# Substitutions in a minibinder against a Blautia VWA domain-containing protein

The target was a VWA domain-containing protein from Blautia, possibly a single domain of it.

Target sequence: MEKKTTEFVYIIDRSRSMHGKEKEIIERFNHWLTQQKQKKSPFLVTLALCNEECELLYCRMPLKYVKPLDTFTYYTKGYTAYTDRAEEVLDLVCDLMPPAERQEVSLHLITDGLDNSSAEEDRAEFNEKLETLEKKGWKIMKEKEI

Starting binder sequence: GGLSVDPEILREAVREALRKLKKLPPGRRKARAKVKVSDDKVLIVDVVRRKDHVEVLEFLLKFTPEGYPILLEKERFTIPKEEAEEIAG

This is the structural model for those sequences.
Amino acid sequence: MEKKTTEFVYIIDRSRSMHGKEKEIIERFNHWLTQQKQKKSPFLVTLALCNEECELLYCRMPLKYVKPLDTFTYYTKGYTAYTDRAEEVLDLVCDLMPPAERQEVSLHLITDGLDNSSAEEDRAEFNEKLETLEKKGWKIMKEKEI
Amino acid sequence: GGLSVDPEILREAVREALRKLKKLPPGRRKARAKVKVSDDKVLIVDVVRRKDHVEVLEFLLKFTPEGYPILLEKERFTIPKEEAEEIAG
């Protein structure tokens, strides 16, 4: 029987609005990482840090190669364009996923607020994409109400 | 700026993405070109239509022997709407 791959996608806001939350974000991700490595399951991890730009630290990387975050990798700067950057990551990851397989994906959207840079139309489009992914079986977890 | 990719390959990939963008039905504003650069490297170009410009995102990916993508380089810039239409032809 073909083995299904579980994917975790973390898109974490690193804009100045997240200032003061760096320790919490680092500890939360590293705690998750530790617990998942104990399970020895064949997970793939995508980790992106976003402000007005997007830094993709891992893209569908086997869990065993994913390193803990620290203050050199996660720090806050810049302004918030989270919706647009998150959509860019999702579009890339979806393109790279095998199209013929049912995907088991957990999406973690970690941000402290609304993207004030995006038009209402862009936010609506993003939410529609999330709804489509949920219908395909993705588990979507939001850190905060938008 | 630019990725460490043959400039002609970059220009053609951008042109292809912009041509796809031009052909989209109303309401659709994103298109993608995907170009194999070498046996293990792929260039992905995303274009996004905005109010008065087009955003261009370029991703250079390398695939490990096991098939996992590694992002080698990324670039983002904008093109005025008129220029993007000229490039698309």

All structures and effects described here came from comparing computational predictions, and none was measured.

1. L61Y was expected to weaken the complex with the target. In the parent sequence, the best design so far, L61 on the binder's third strand rested against target L96. The tyrosine variant could not be placed reliably on the target, so we can only infer that a larger ring with a polar hydroxyl suited this hydrophobic contact poorly. Leucine stayed.

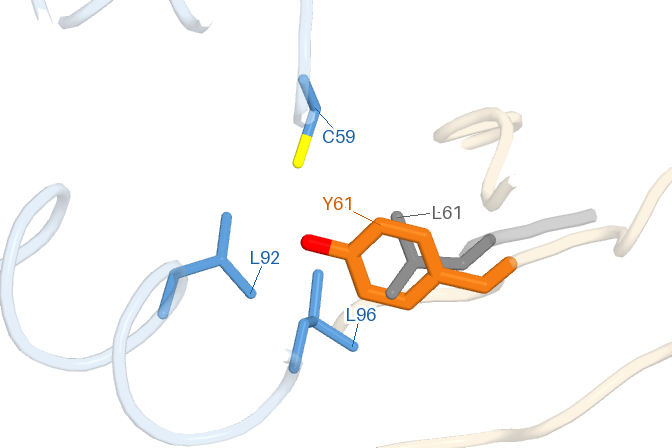
Binder substitution L61Y, with the old side chain in gray, the new one in orange, and target C59, L92 and L96 in blue. Each close-up shows one of several predicted models, with close polar atoms joined by dashes; a bond that most other predictions lack is treated as absent in the text.

2. For this binder, R76K was predicted to hinder binding. R76, on the fourth strand, made a hydrogen bond to the backbone of target E52 and a salt bridge with target E53, despite lying near the target's positive R85. Lysine kept the charge but left the binding geometry uncertain, suggesting that arginine's reach or hydrogen bonding mattered. Arginine was retained.

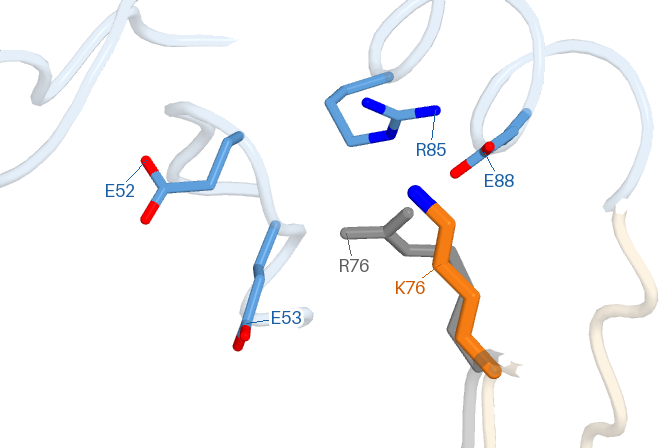
Binder substitution R76K with target E52, E53, R85 and E88.

3. The K41R+K74Q variant was predicted to bind about as strongly as the parent sequence. Binder position 41, on the second strand, had no lasting target contact with either residue. On the fourth strand, K74 had hydrogen-bonded to the backbone of target C54, whereas Q74 bonded to that of target L56 and lay against target E55 and L56. Binder K30 also lost its packing against target E87. These changes may have balanced out, and the pair was not adopted.

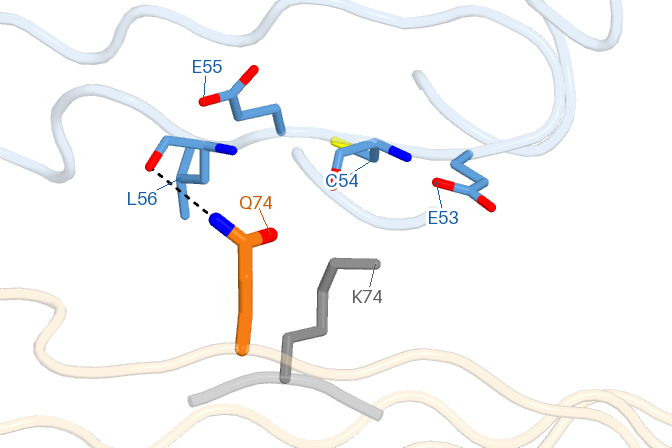
Binder substitution K74Q with target E53, C54, E55 and L56.

4. F63K was expected to make the complex weaker. F63, on the binder's third strand, had leaned on target L96, and the lysine variant gave no dependable arrangement of the two proteins. A flexible, charged side chain was probably a poor replacement for a hydrophobic ring beside leucine. The parent sequence stood.

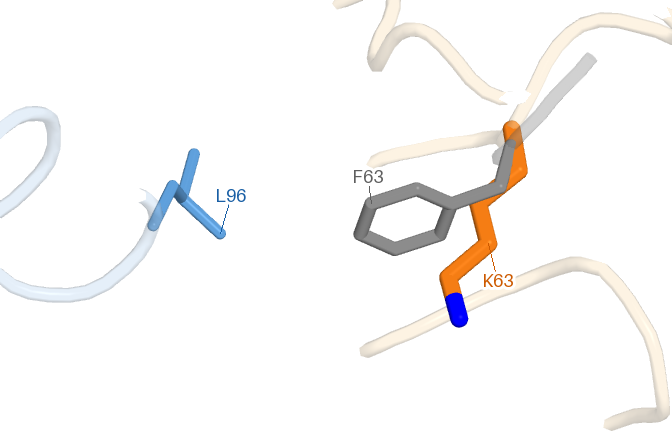
Binder substitution F63K with target L96.

5. L71R was modelled as binding-neutral. L71, on the binder's fourth strand, had touched target L56, while arginine found no stable partner. Binder L72 took up the contact with L56, which may have compensated. Elsewhere, binder K34 gained packing against target D95 and binder P69 lost it against target L96. The substitution was not carried forward.

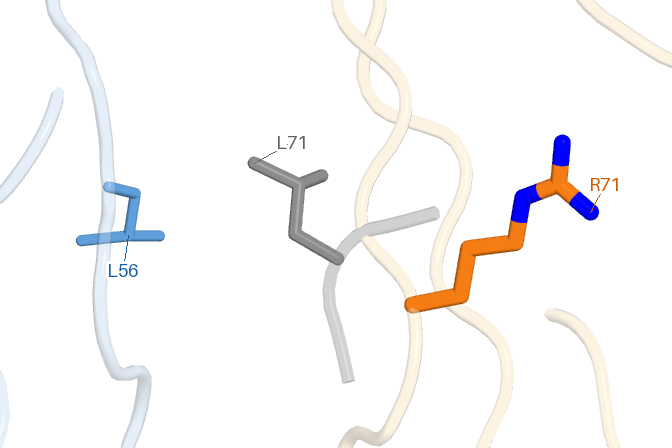
Binder substitution L71R with target L56.

6. The H53G+L72R variant roughly matched the parent sequence in predicted binding. Neither binder position, 53 on the third strand or 72 on the fourth, consistently touched the target before or after, which fit the neutral result. Binder F59 did lose its contact with target L92, at no evident net cost. Neither substitution was kept.

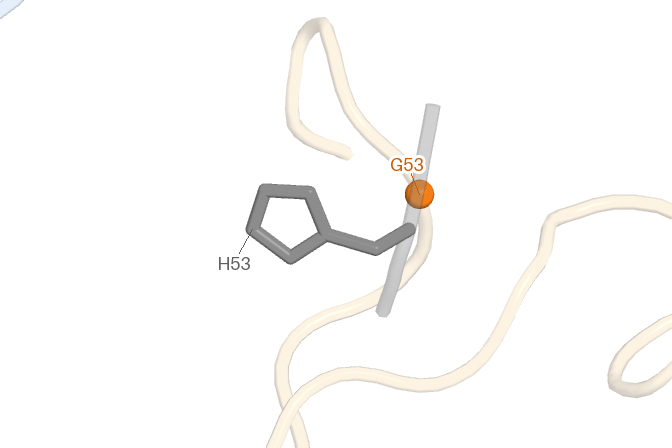
Binder substitution H53G, with no target residue near enough to be drawn.

7. R50E was expected to weaken the complex. From a binder loop, R50 had formed salt bridges with target D84 and D122, although target R85 was also close. The variant's position on the target was uncertain. Reversing the charge presumably removed the attraction to those aspartates and may have added repulsion, and R50 stayed.

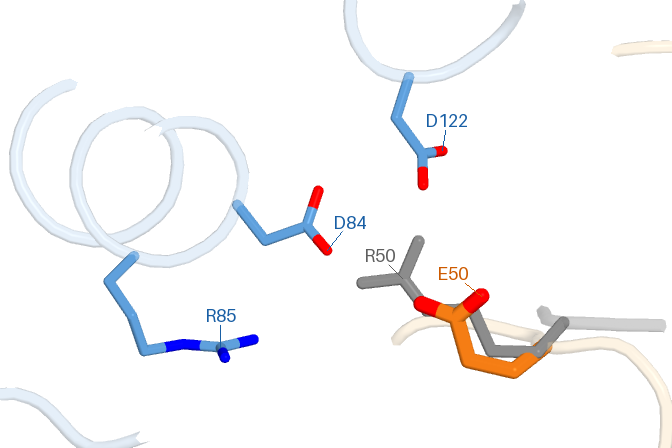
Binder substitution R50E with target D84, R85 and D122.

8. For this binder, P69R was computed to hinder binding. P69, on the fourth strand, had nestled against target C59, R60 and L96. No reliable bound structure emerged with arginine. Proline's compact ring, or its restriction of the backbone, may have suited this spot, and it was retained.

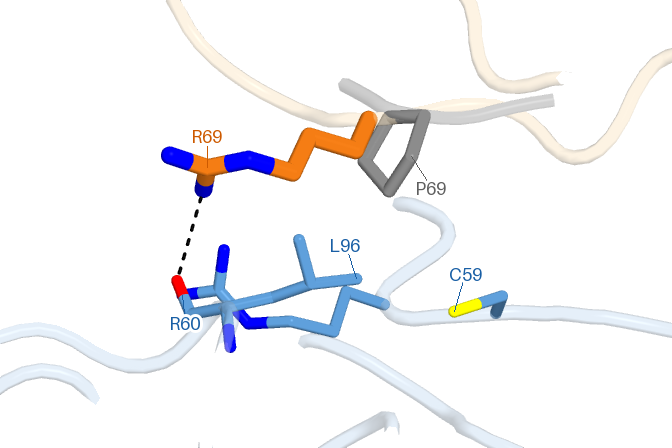
Binder substitution P69R with target C59, R60 and L96.

9. The E66I+P69S variant was predicted to bind less strongly than the parent sequence. Binder E66 sat in a loop without a regular target partner, while serine removed the proline ring that had met target C59, R60 and L96. The modelled complex was too uncertain to interpret. Loss of proline would fit the P69R result, but the effects of the pair could not be separated, and both were dropped.

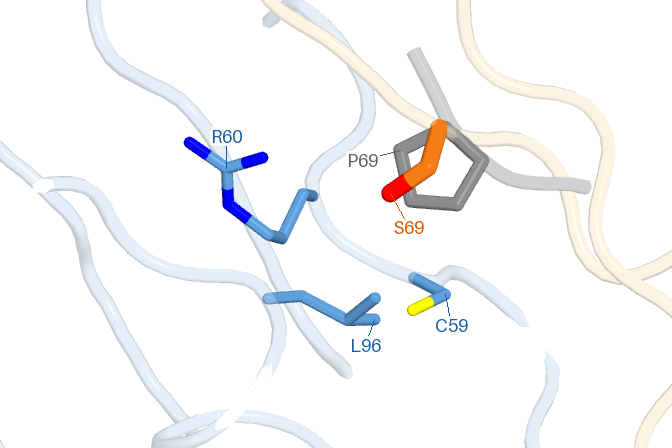
Binder substitution P69S with target C59, R60 and L96.

10. R50N+E66Q was expected to loosen the complex. Of these binder loop residues, only R50 had steadily engaged the target, and a short, neutral asparagine could not reproduce its salt bridges to target D84 and D122. That was a plausible cause, though the variant had no trustworthy placement and E66Q was not tested alone. The parent sequence was unchanged.

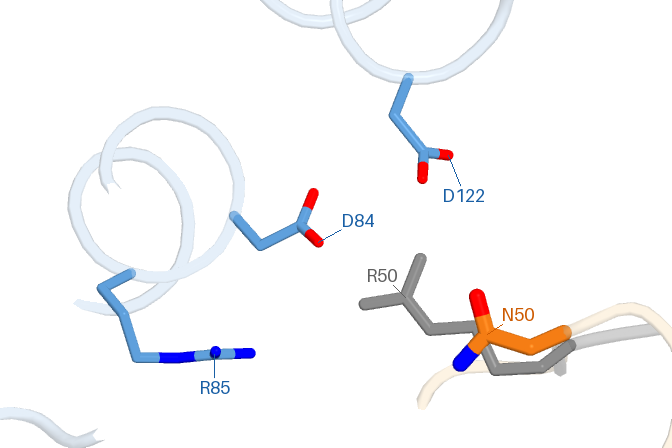
Binder substitution R50N with target D84, R85 and D122.

11. E55H was predicted to be binding-neutral. The binder's E55, on the third strand, had paired with target R85 while sitting near the like charge of target E88. Histidine made no persistent contact, and binder R50 was no longer close to target R85. Attraction and repulsion were thus lost together and perhaps cancelled. Glutamate remained.

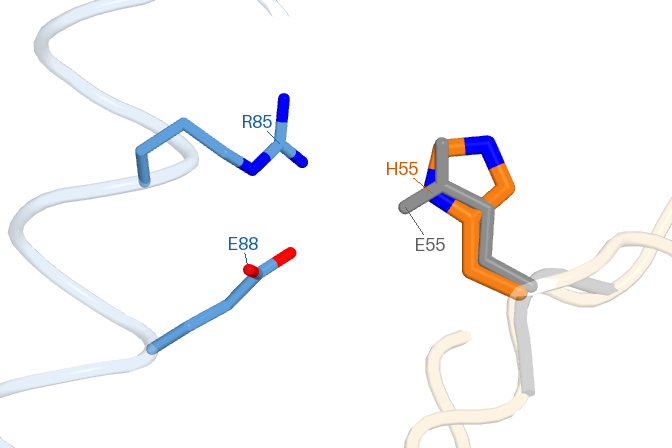
Binder substitution E55H with target R85 and E88.

12. The R50H variant was computed to bind more weakly than the parent sequence. Histidine, shorter than arginine and mostly uncharged at neutral pH, was unlikely to maintain the binder loop's salt bridges with target D84 and D122, and the binding geometry was unresolved. Together with the glutamate and asparagine variants, this suggested a need for a long, positive side chain. R50 was kept.

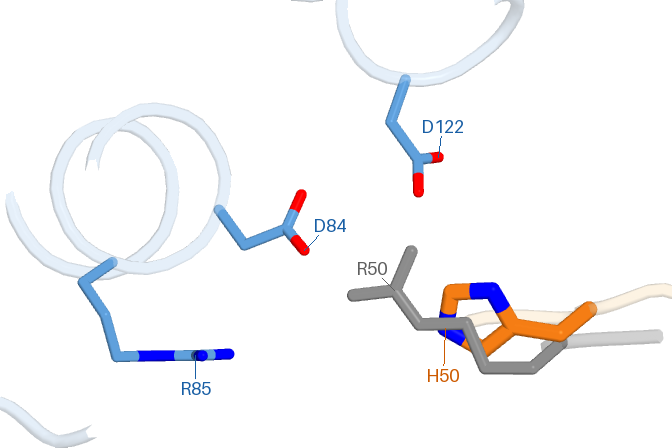
Binder substitution R50H with target D84, R85 and D122.

13. K30I+F63H was expected to weaken the complex with the target. K30, on the binder's first strand, had lain against target E87 and formed salt bridges with it and with target D91, while binder F63 had covered target L96. The variant could not be positioned with confidence. The lost charge, the more polar ring or both could have been responsible, and neither substitution was kept.

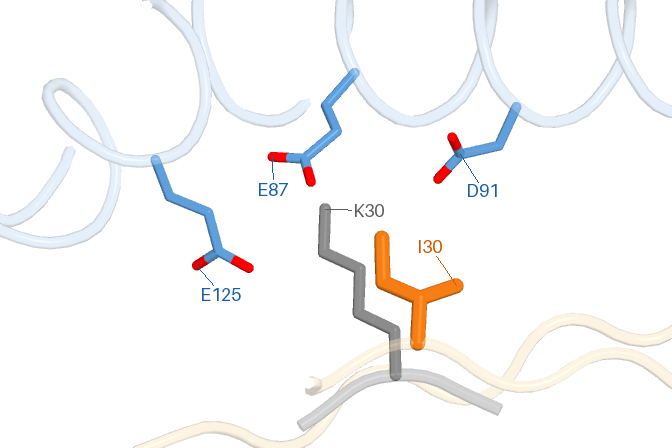
Binder substitution K30I with target E87, D91 and E125.

14. For this binder, F59W was predicted to help binding greatly. F59, on the third strand, had contacted target L92, and tryptophan spanned both L92 and E88, a turn apart on the target helix. The larger ring probably covered that surface more fully, including the nonpolar stem of the glutamate. Around it, binder K30 traded packing against target E87 for a salt bridge with target E125, binder R76 gained packing against target E53, and binder E55 lost its salt bridge with target R85. This variant became the parent sequence.

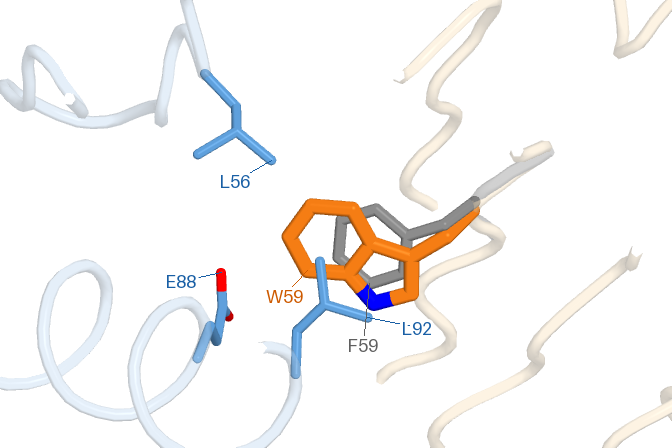
Binder substitution F59W with target L56, E88 and L92.

15. The F63A variant was predicted to bind far less strongly than the new parent sequence. Alanine lost the contact that binder F63 had made with target L96, and no other contacts changed. As with lysine, the result pointed to a preference for a large hydrophobic side chain at this third-strand position. Phenylalanine stayed.

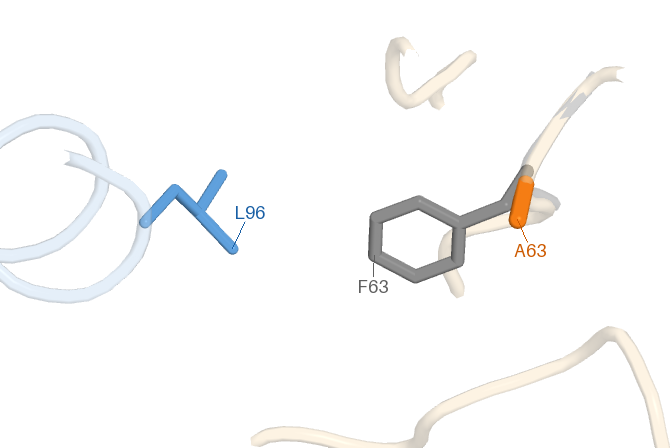
Binder substitution F63A with target L96.

16. P26E was expected to leave the complex essentially unchanged. Neither proline nor glutamate in this binder loop held any contact with the target, which probably explained why the added charge was tolerated. The substitution was not adopted.

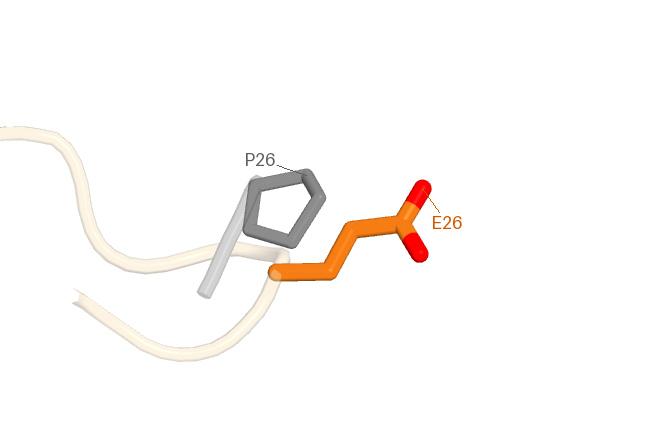
Binder substitution P26E, with no target residue near enough to be drawn.

17. I44E+V48K was predicted to help binding. Both positions lay on the binder's second strand. V48 had lacked a steady partner, whereas K48 formed salt bridges with target D122 and E125. I44 had only grazed target L92 and D95, and E44 put a negative charge near D95. The lysine's attraction may have outweighed that repulsion, but neither substitution was tested alone, so the gain belonged to the pair. Both were carried forward.

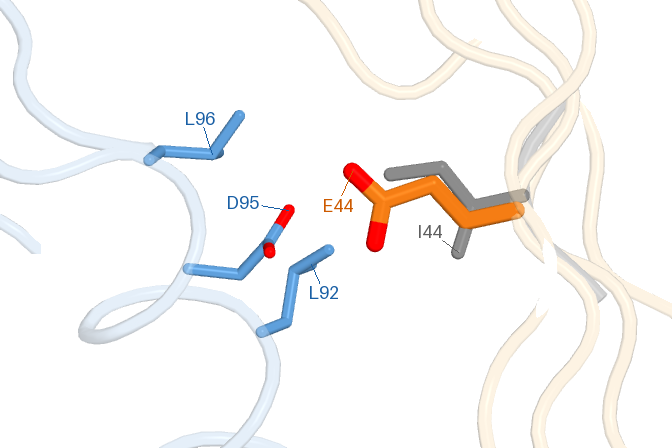
Binder substitution I44E with target L92, D95 and L96.

The best design overall carried I44E+V48K+F59W. It was predicted to bind far more strongly than the starting binder, and its interface was modelled with confidence.

Final binder sequence: GGLSVDPEILREAVREALRKLKKLPPGRRKARAKVKVSDDKVLEVDVKRRKDHVEVLEWLLKFTPEGYPILLEKERFTIPKEEAEEIAG

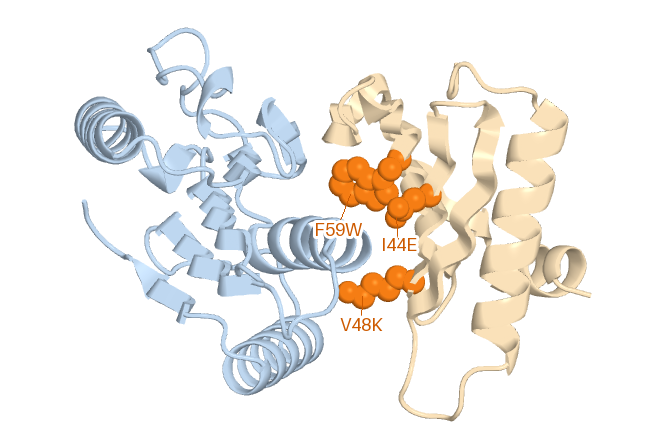
The whole final complex, with the target in pale blue, the binder in pale orange, and side chains that differ from the start as orange spheres.

The predictions favored a binder that covered the target helix at E88, L92 and L96 with hydrophobic side chains. Binder L57, W59 and L61 did this, with tryptophan much preferred to phenylalanine at 59 and leucine preferred to tyrosine at 61. Binder P69 supplied a compact ring against target C59, R60 and L96, and binder Y68, never varied, met target L44 and P62. Phenylalanine was also favored at binder position 63, although its contact with target L96 did not persist in the final model, so that contact may not fully explain the preference.

Around this patch, the predictions favored long, positive side chains facing the target's acidic residues. Binder R29, K48 and R50 addressed the cluster of target D84, D122 and E125, while binder K30, R32 and K34 ran along target E87, D91 and D95. Near target E53, arginine was preferred to lysine at binder position 76. Binder positions 26, 41, 53, 55, 71, 72 and 74 tolerated the substitutions tried. The changes to avoid, according to the predictions, were replacing the binder's R50, R76 or P69, putting tyrosine at 61, and making position 63 small or polar.